# A nanobody at the twin-proline loop of a DUF3846 protein

A proline, the second of two in a row, sat in a loop at the heart of this site, with hydrophobic side chains and a glutamate nearby. The target was a DUF3846 domain-containing protein from Desulfosporosinus, and the binder was a 117-residue nanobody. All structures and changes in binding were computed, not measured at the bench.

Target sequence: MVKWITVLLVEPGKTPDIRQMPNNLKAFELTVGGYPEIVESIRPGCFIFYNGVQPLPQKSLSRADFEGTFIILRVDPPELVSLTQEDIDILSQAYQ

Starting nanobody: EVQLVESGGGLVQPGRSLTLSCAASGFAVARAFSGWYRQAPGKQRELVAAILGRITLYADSVKGRFTISRDNAKNSIYLQMNSLRPEDTALYYCAATDLGGDADDYWGQGTQVTVSS

Predicted structure:
């Protein structure tokens, strides 16, 4: 059974969207538009999954550093897990 | 059938090195979030190191001494442990979450590392 997790979806030109999605690589790939690459977000414990076709040359991690849709989720090794409410509050405000 | 099989543990003197290996079958480590955990007697199990994509994570107590790596061709993950200390004594477990499947997590049975003079 595929687990579902709560992530923050950031699409170009849209406010961040709180979304539940399947916790698997195929779902991430379909969402970001290609095989995902991973970087640490501005919030400790949370990581950004984005389309790996683009290099990530900037370290600000602003919306402008990403050319397409990306998702943010929490990492609790060995698992990827849902964002907490505090994560959502901070990240939603940062990416408004 | 999914299996994680650890090896490479043993008894070593302080300051020496060991390499732990974890061979995976039944899923591809290339699509997994994989890591090493340890549990000393009477203590809770703790994260030692984890690897996901290009990102590695380490417990503060092992940073600079331990290195996690992944070999997709051998379907294995490794833990290089340098400058071993008596407090590193523990049963070391390999664990992975198969993101290529249902995100089920799997655990090995562990390999003992004992650091003692």
């Amino acid at each position: 059974m595929v687990k579902w997790i709560t992530v923050l979806l950031v699409e170009p030109g849209k406010t961040p969207d709180i979304r539940q999605m399947p916790n698997n690589l195929k779902a991430f790939e379909l969402t970001v538009g290609g095989y995902p690459e991973i970087v640490e977000s501005i919030r400790p414990g949370c990581f950004i999954f984005y389309n790996g076709v683009q290099p990530l040359p900037q370290k600000s991690l602003s919306r402008a550093d990403f050319e397409g849709t990306f998702i943010i989720l929490r990492v609790d090794p060995p698992e990827l897990v849902s964002l907490t409410q505090e994560d959502i509050d901070i990240l939603s405000q940062a990416y408004q | 059938e999914v299996q994680l099989v650890e090896s490479g543990g043993g008894l070593v003197q302080p300051g020496r090195s060991l390499t732990l290996s974890c061979a995976a079958s039944g899923f591809a480590v290339a699509r997994a979030f994989s890591g090493w955990y340890r549990q000393a007697p009477g203590k809770q199990r703790e994260l030692v190191a984890a690897i996901l994509g290009r990102i590695t994570l380490y417990a503060d107590s092992v940073k600079g001494r331990f290195t996690i790596s992944r070999d997709n061709a051998k379907n294995s993950i490794y833990l290089q442990m340098n400058s071993l200390r008596p407090e590193d004594t523990a049963l070391y477990y390999c664990a992975a979450t198969d993101l290529g499947g249902d995100a089920d997590d799997y655990w090995g049975q562990g390999t003992q590392v004992t650091v003692s003079s």

Numbering runs sequentially along each chain and follows no antibody scheme. In the starting model, the binder's Phe33, Tyr37 and Thr97 gathered around the target loop bearing Pro77 and Pro78. CDR2 lay against target strand residues including Glu37, Ile38 and Phe47, while CDR3 reached the target's Leu25 and N-terminus.

## CDR3 and CDR1 around the proline loop

In trial 1, Leu99Ile in CDR3 was predicted to be a strongly affinity-reducing change. Leu99 had packed against target Leu80 and shared a backbone hydrogen bond with target Leu25, whereas the variant could not be placed reliably. Isoleucine branches next to the backbone, which may have disturbed that pairing. The starting design remained the running best.

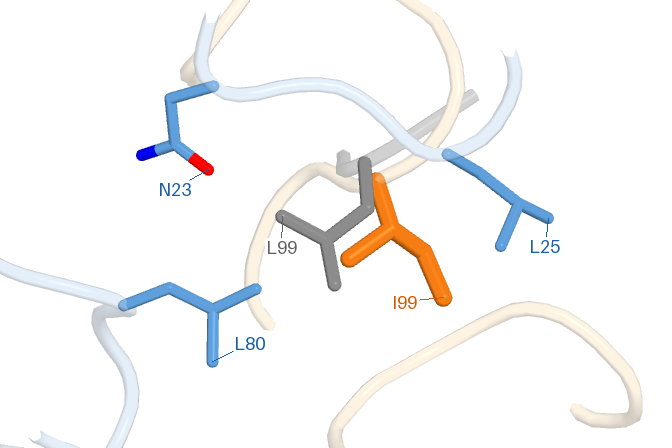
Leu99Ile, with the old side chain in gray, the new one in orange, and target Asn23, Leu25 and Leu80 in blue. Throughout, dashed lines are the polar contacts of just the one model drawn; only those that persist from model to model count as bonds in the text.

In trial 2, Ala96Trp left the nanobody a weaker predicted binder. Ala96, at the base of CDR3, had only grazed target Pro78. The variant gave no dependable binding geometry, so crowding by the large indole was only a possible explanation.

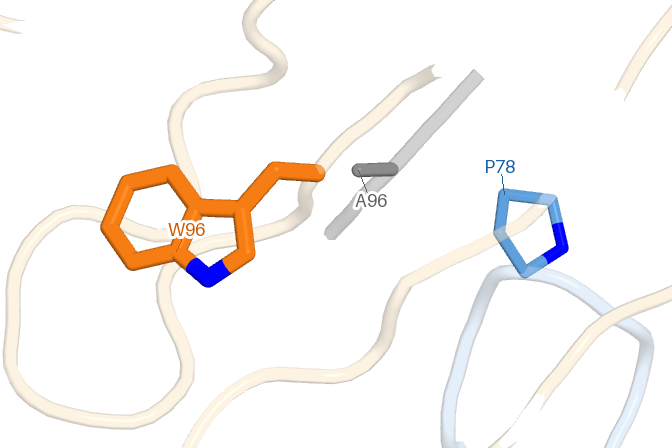
Ala96Trp beside target Pro78.

The Phe33Ala mutant of trial 3 looked like a step backward in the prediction. This CDR1 ring had rested against target Val75, Pro77, Pro78, Glu79 and Leu80, and without it the nanobody's placement became uncertain. A methyl group presumably could not cover so much of the loop.

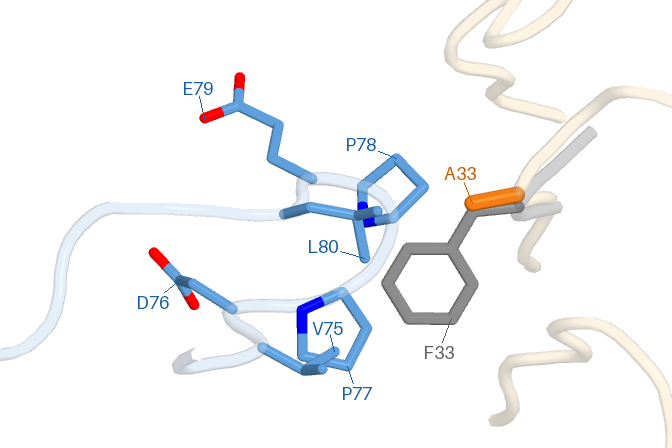
Phe33Ala with target Val75, Asp76, Pro77, Pro78, Glu79 and Leu80.

## CDR2 on the strands

In trial 4, Gly53Leu pushed predicted binding sharply upward. Glycine had made no lasting contact, while leucine packed against target Tyr35 and Ile38. Elsewhere, binder Leu99 gained packing with target Leu25, although binder Leu52 lost target Ile38 and binder Ile55 lost target Val39. Covering hydrophobic surface with the new side chain probably outweighed those losses. This variant became the running best.

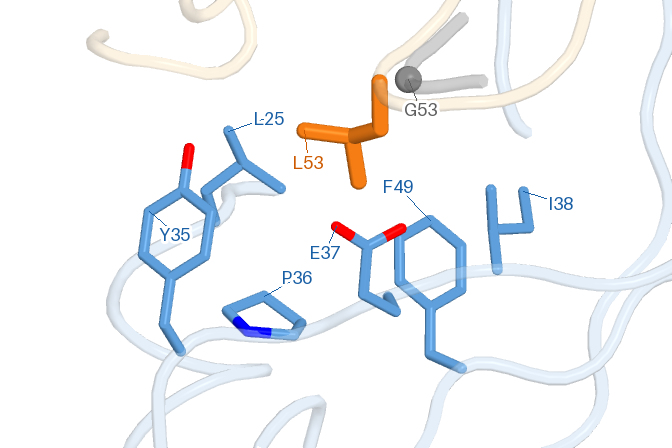
Gly53Leu with target Leu25, Tyr35, Pro36, Glu37, Ile38 and Phe49.

Ile55Val, in trial 5, was expected to be neutral for binding relative to the running best. Both side chains touched target Ile38 and Phe47, suggesting that isoleucine's extra carbon added little. Valine was not carried forward.

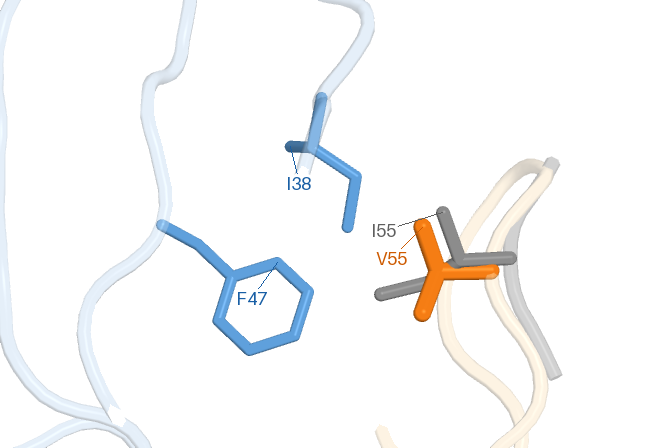
Ile55Val with target Ile38 and Phe47.

## Nonpolar contacts of CDR3 and CDR2

As modelled in trial 6, Leu99Tyr in the binder left binding about as it was. Tyrosine kept the backbone bond to target Leu25 and the packing with target Leu25 and Leu80. It also reached target Asn23 and Glu79 and hydrogen-bonded to the backbone of target Leu80, a residue that binder Leu52 now touched too.

These gains may have been offset, since binder Arg54 lost its salt bridge to target Glu37, binder Asp102 its hydrogen bond to target Met1, and binder Ala103 its contact with target Asn23. Leucine stayed, but the tolerance of tyrosine suggested that isoleucine's problem had been shape more than bulk.

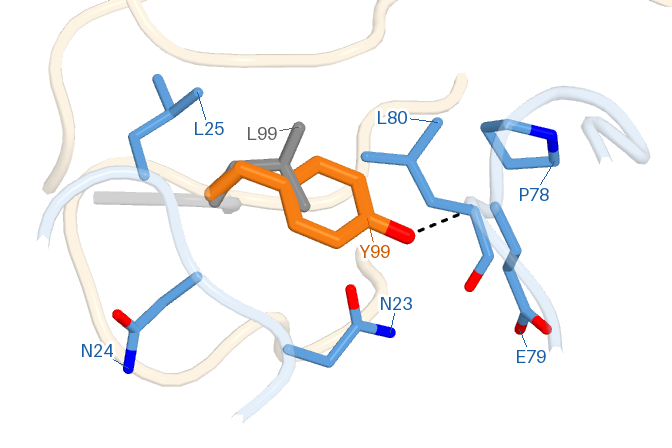
Leu99Tyr with target Asn23, Asn24, Leu25, Pro78, Glu79 and Leu80.

In trial 7, Ala95Met was computed to be an affinity-neutral change. At the start of CDR3, methionine turned a glancing contact with target Pro78 into real packing, while framework Tyr37 of the binder stopped packing against target Pro77. One contact appeared to have been traded for another, and alanine was retained.

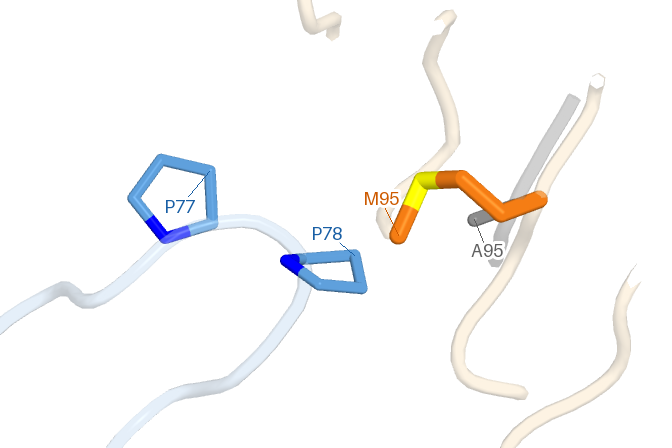
Ala95Met with target Pro77 and Pro78.

In trial 8, Ile55Met left the nanobody a stronger predicted binder. Methionine met the same target residues as isoleucine, Ile38 and Phe47, but its neighbours' contacts changed. Binder Leu52 regained target Ile38, and binder Leu53 added target Leu25 and Glu37, while binder Asp102 lost target Val2. A flexible, unbranched chain may have let CDR2 settle in a way that neither isoleucine nor valine allowed. The substitution joined Gly53Leu in the running best.

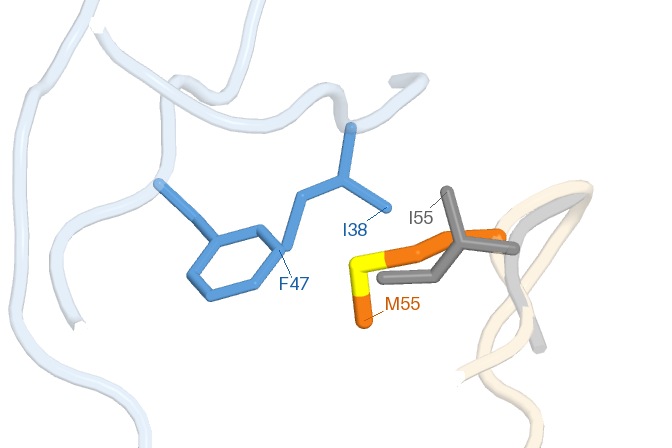
Ile55Met with target Ile38 and Phe47.

## Polar contacts of CDR3

The Thr97Arg mutant of trial 9 looked like a setback for predicted binding. Threonine's hydrogen bond to the backbone of target Pro78 gave way to packing and a salt bridge with target Glu79. Binder Leu52 switched from target Ile38 to Leu80, binder Leu53 lost target Leu25, and binder Asp102 lost its bond to target Met1. New contacts of binder Ala50 with target Pro77 and binder Arg54 with target Leu56 did not compensate. The long arginine seemed to shift the interface despite its complementary charge, and it was dropped.

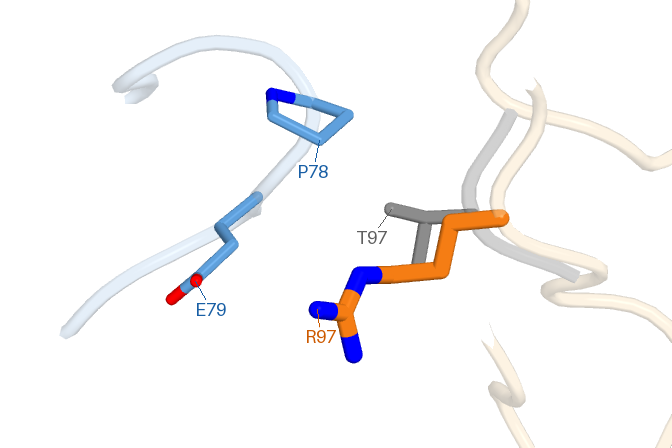
Thr97Arg with target Pro78 and Glu79.

In trial 10, Asp102Met moved predicted binding essentially nowhere. Aspartate had touched target Met1 and hydrogen-bonded to its backbone, whereas methionine gave up the bond and lay against target Met1 and Val2. The N-terminus apparently accepted either kind of partner, and aspartate stayed.

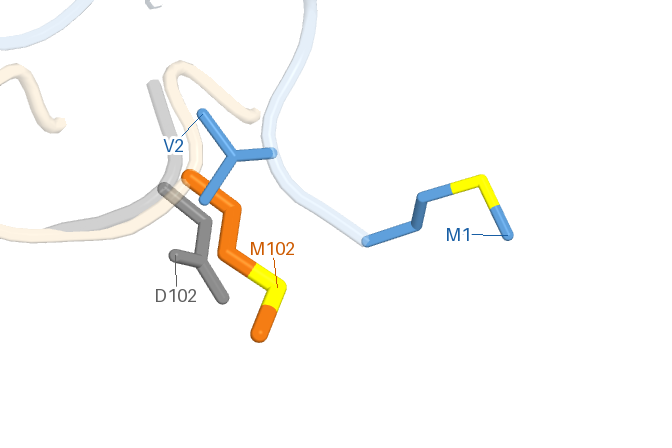
Asp102Met with target Met1 and Val2.

## CDR2 and CDR1 across the strands, helix and loop

Leu52His, in trial 11, was expected to be severely detrimental to binding relative to the running best. This CDR2 leucine had packed against target Ile38, and the histidine variant yielded no trustworthy arrangement of the complex. A polar ring was probably a poor match for that hydrophobic surface.

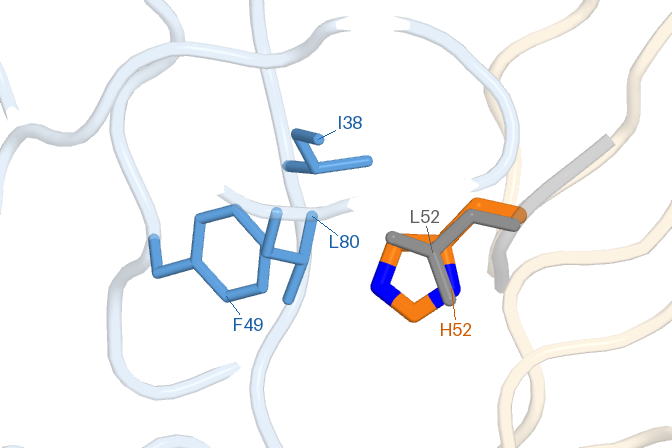
Leu52His with target Ile38, Phe49 and Leu80.

As computed in trial 12, Ala30Ser in the binder's CDR1 left binding much as it was. Alanine had only brushed target Tyr35, and serine found no stable partner, as might be expected at the rim of an interface. It was not adopted.

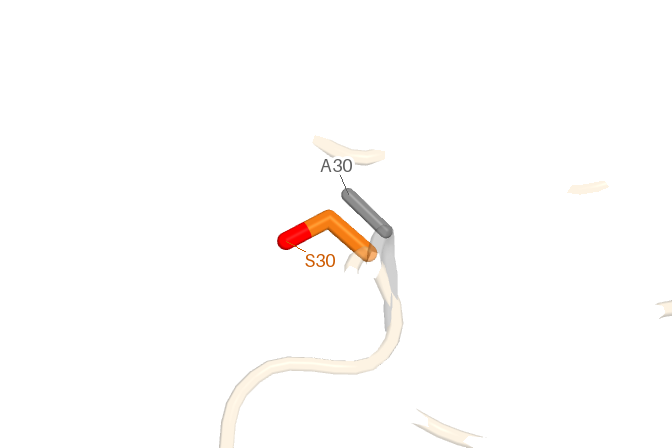
Ala30Ser, with no target residue near enough to be drawn.

In trial 13, Arg31Trp was an affinity-neutral change in the modelled complex. Both CDR1 side chains leaned on Leu25 in a target helix. Binder Leu99 and Gly101 gained backbone hydrogen bonds to target Asn24, and binder Ala50 met target Pro77, while binder Arg54 lost its backbone bond to target Glu37. The added contacts brought no clear benefit, so arginine was kept.

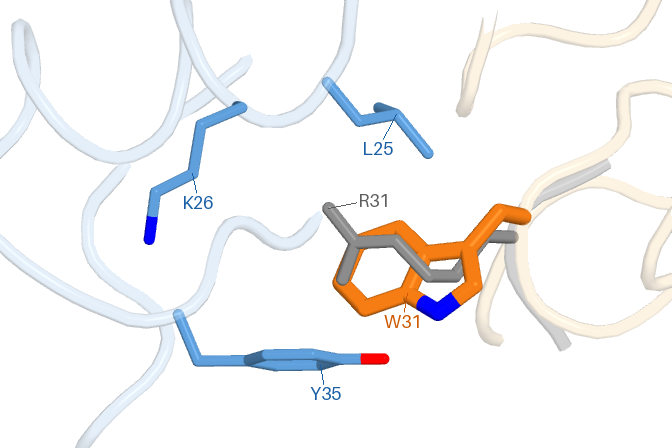
Arg31Trp with target Leu25, Lys26 and Tyr35.

In trial 14, Arg54His left the nanobody a roughly equal binder by prediction. This CDR2 arginine had engaged target Glu37 through packing, a salt bridge and a backbone hydrogen bond. Histidine still packed and hydrogen-bonded there, which suggested that the salt bridge was dispensable. The running best was unchanged.

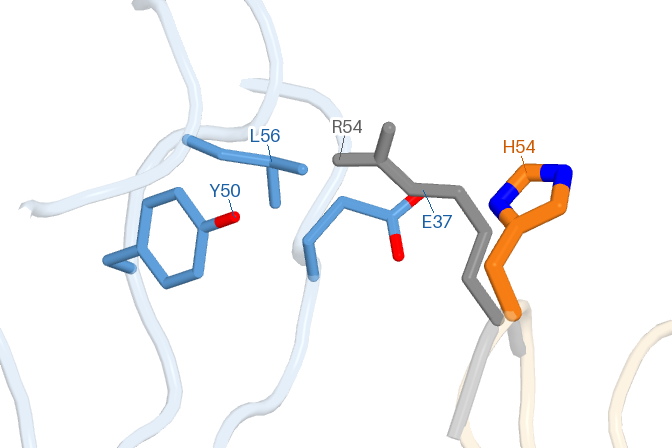
Arg54His with target Glu37, Tyr50 and Leu56.

The Phe33His mutant of trial 15 looked like a large step backward in the calculation. Histidine kept contact with target Pro77 and Pro78 and hydrogen-bonded to the latter's backbone, but it lost target Val75, Glu79 and Leu80. Binder Asp102 regained target Val2. Together with the alanine result, this pointed to a need for broad hydrophobic coverage. The cost of burying a polar ring might explain why histidine fared so poorly.

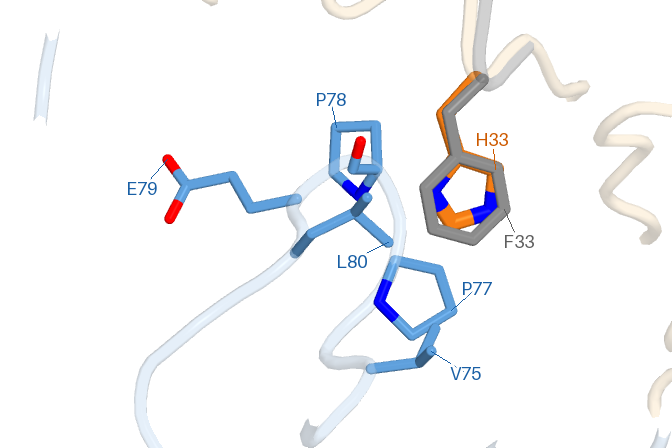
Phe33His with target Val75, Pro77, Pro78, Glu79 and Leu80.

## The glutamates and the rim

In trial 16, Asp105Thr pushed predicted binding upward. This CDR3 aspartate had held a negative charge close to target Glu79, and threonine formed a hydrogen bond with that glutamate instead. Relief of repulsion, the new bond or both could have been responsible. The substitution was carried into the running best.

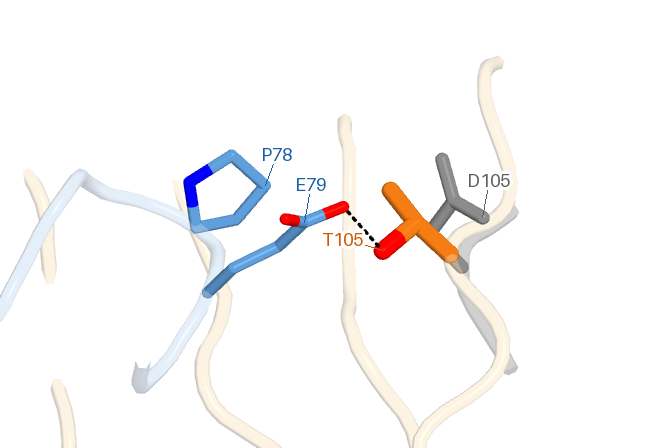
Asp105Thr with target Pro78 and Glu79.

Arg54Lys, in trial 17, was predicted to be neutral for binding relative to the running best. Lysine preserved the packing and salt bridge with target Glu37, though the backbone hydrogen bond disappeared. As with histidine, the exact form of the polar contact seemed to matter little, and arginine stayed.

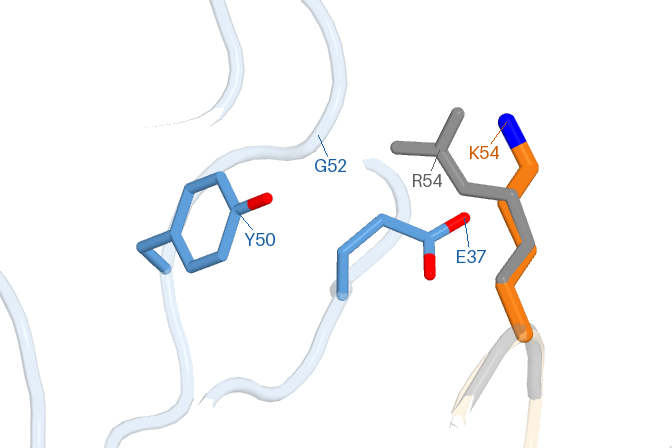
Arg54Lys with target Glu37, Tyr50 and Gly52.

As modelled in trial 18, Ala30Leu in the binder left binding about where it stood. Alanine's faint touch on target Tyr35 gave way to no persistent contact, and binder Arg54 lost its backbone bond to target Glu37. Like serine, leucine apparently had nothing to grip, and it was not kept.

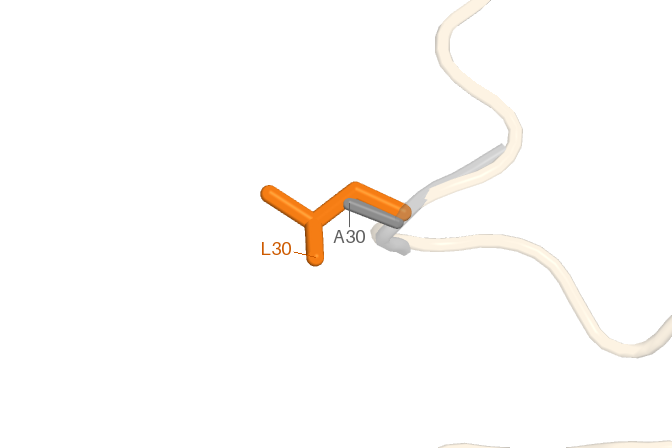
Ala30Leu, with no target residue near enough to be drawn.

## The interface as a whole

The overall best design was Gly53Leu + Ile55Met + Asp105Thr, which was predicted to bind far better than the start. Its interface was modelled with confidence. It also included a backbone hydrogen bond from binder Ala103 and a salt bridge from binder Asp104, both to target Lys3, which could not be assigned to any one substitution.

Final nanobody: EVQLVESGGGLVQPGRSLTLSCAASGFAVARAFSGWYRQAPGKQRELVAAILLRMTLYADSVKGRFTISRDNAKNSIYLQMNSLRPEDTALYYCAATDLGGDADTYWGQGTQVTVSS

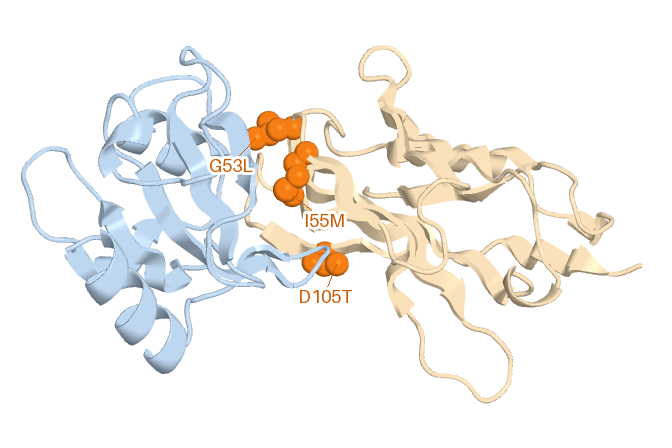
The final complex, with the target in pale blue, the binder in pale orange and the side chains that differ from the start as orange spheres.

At the target's proline loop, the predictions favored a nonpolar aromatic ring at binder position 33 and a compact hydrogen-bonding threonine at 97. On the strands, they favored a hydrophobic CDR2, with leucines at 52 and 53 and methionine at 55 covering target Tyr35, Ile38 and Phe47. Binder position 99 suited leucine or tyrosine, both of which preserved the backbone pairing with target Leu25, and position 105 did better with a neutral hydrogen-bond partner for target Glu79. Binder positions 30, 31, 54, 95 and 102 tolerated the alternatives tried.

The predictions argued against alanine or histidine at binder position 33, histidine at 52, tryptophan at 96, arginine at 97, β-branched isoleucine at 99 and a negative charge at 105. Overall, they favored well-fitted hydrophobic coverage of the loop and strands, with polar contacts added only where they left that packing intact.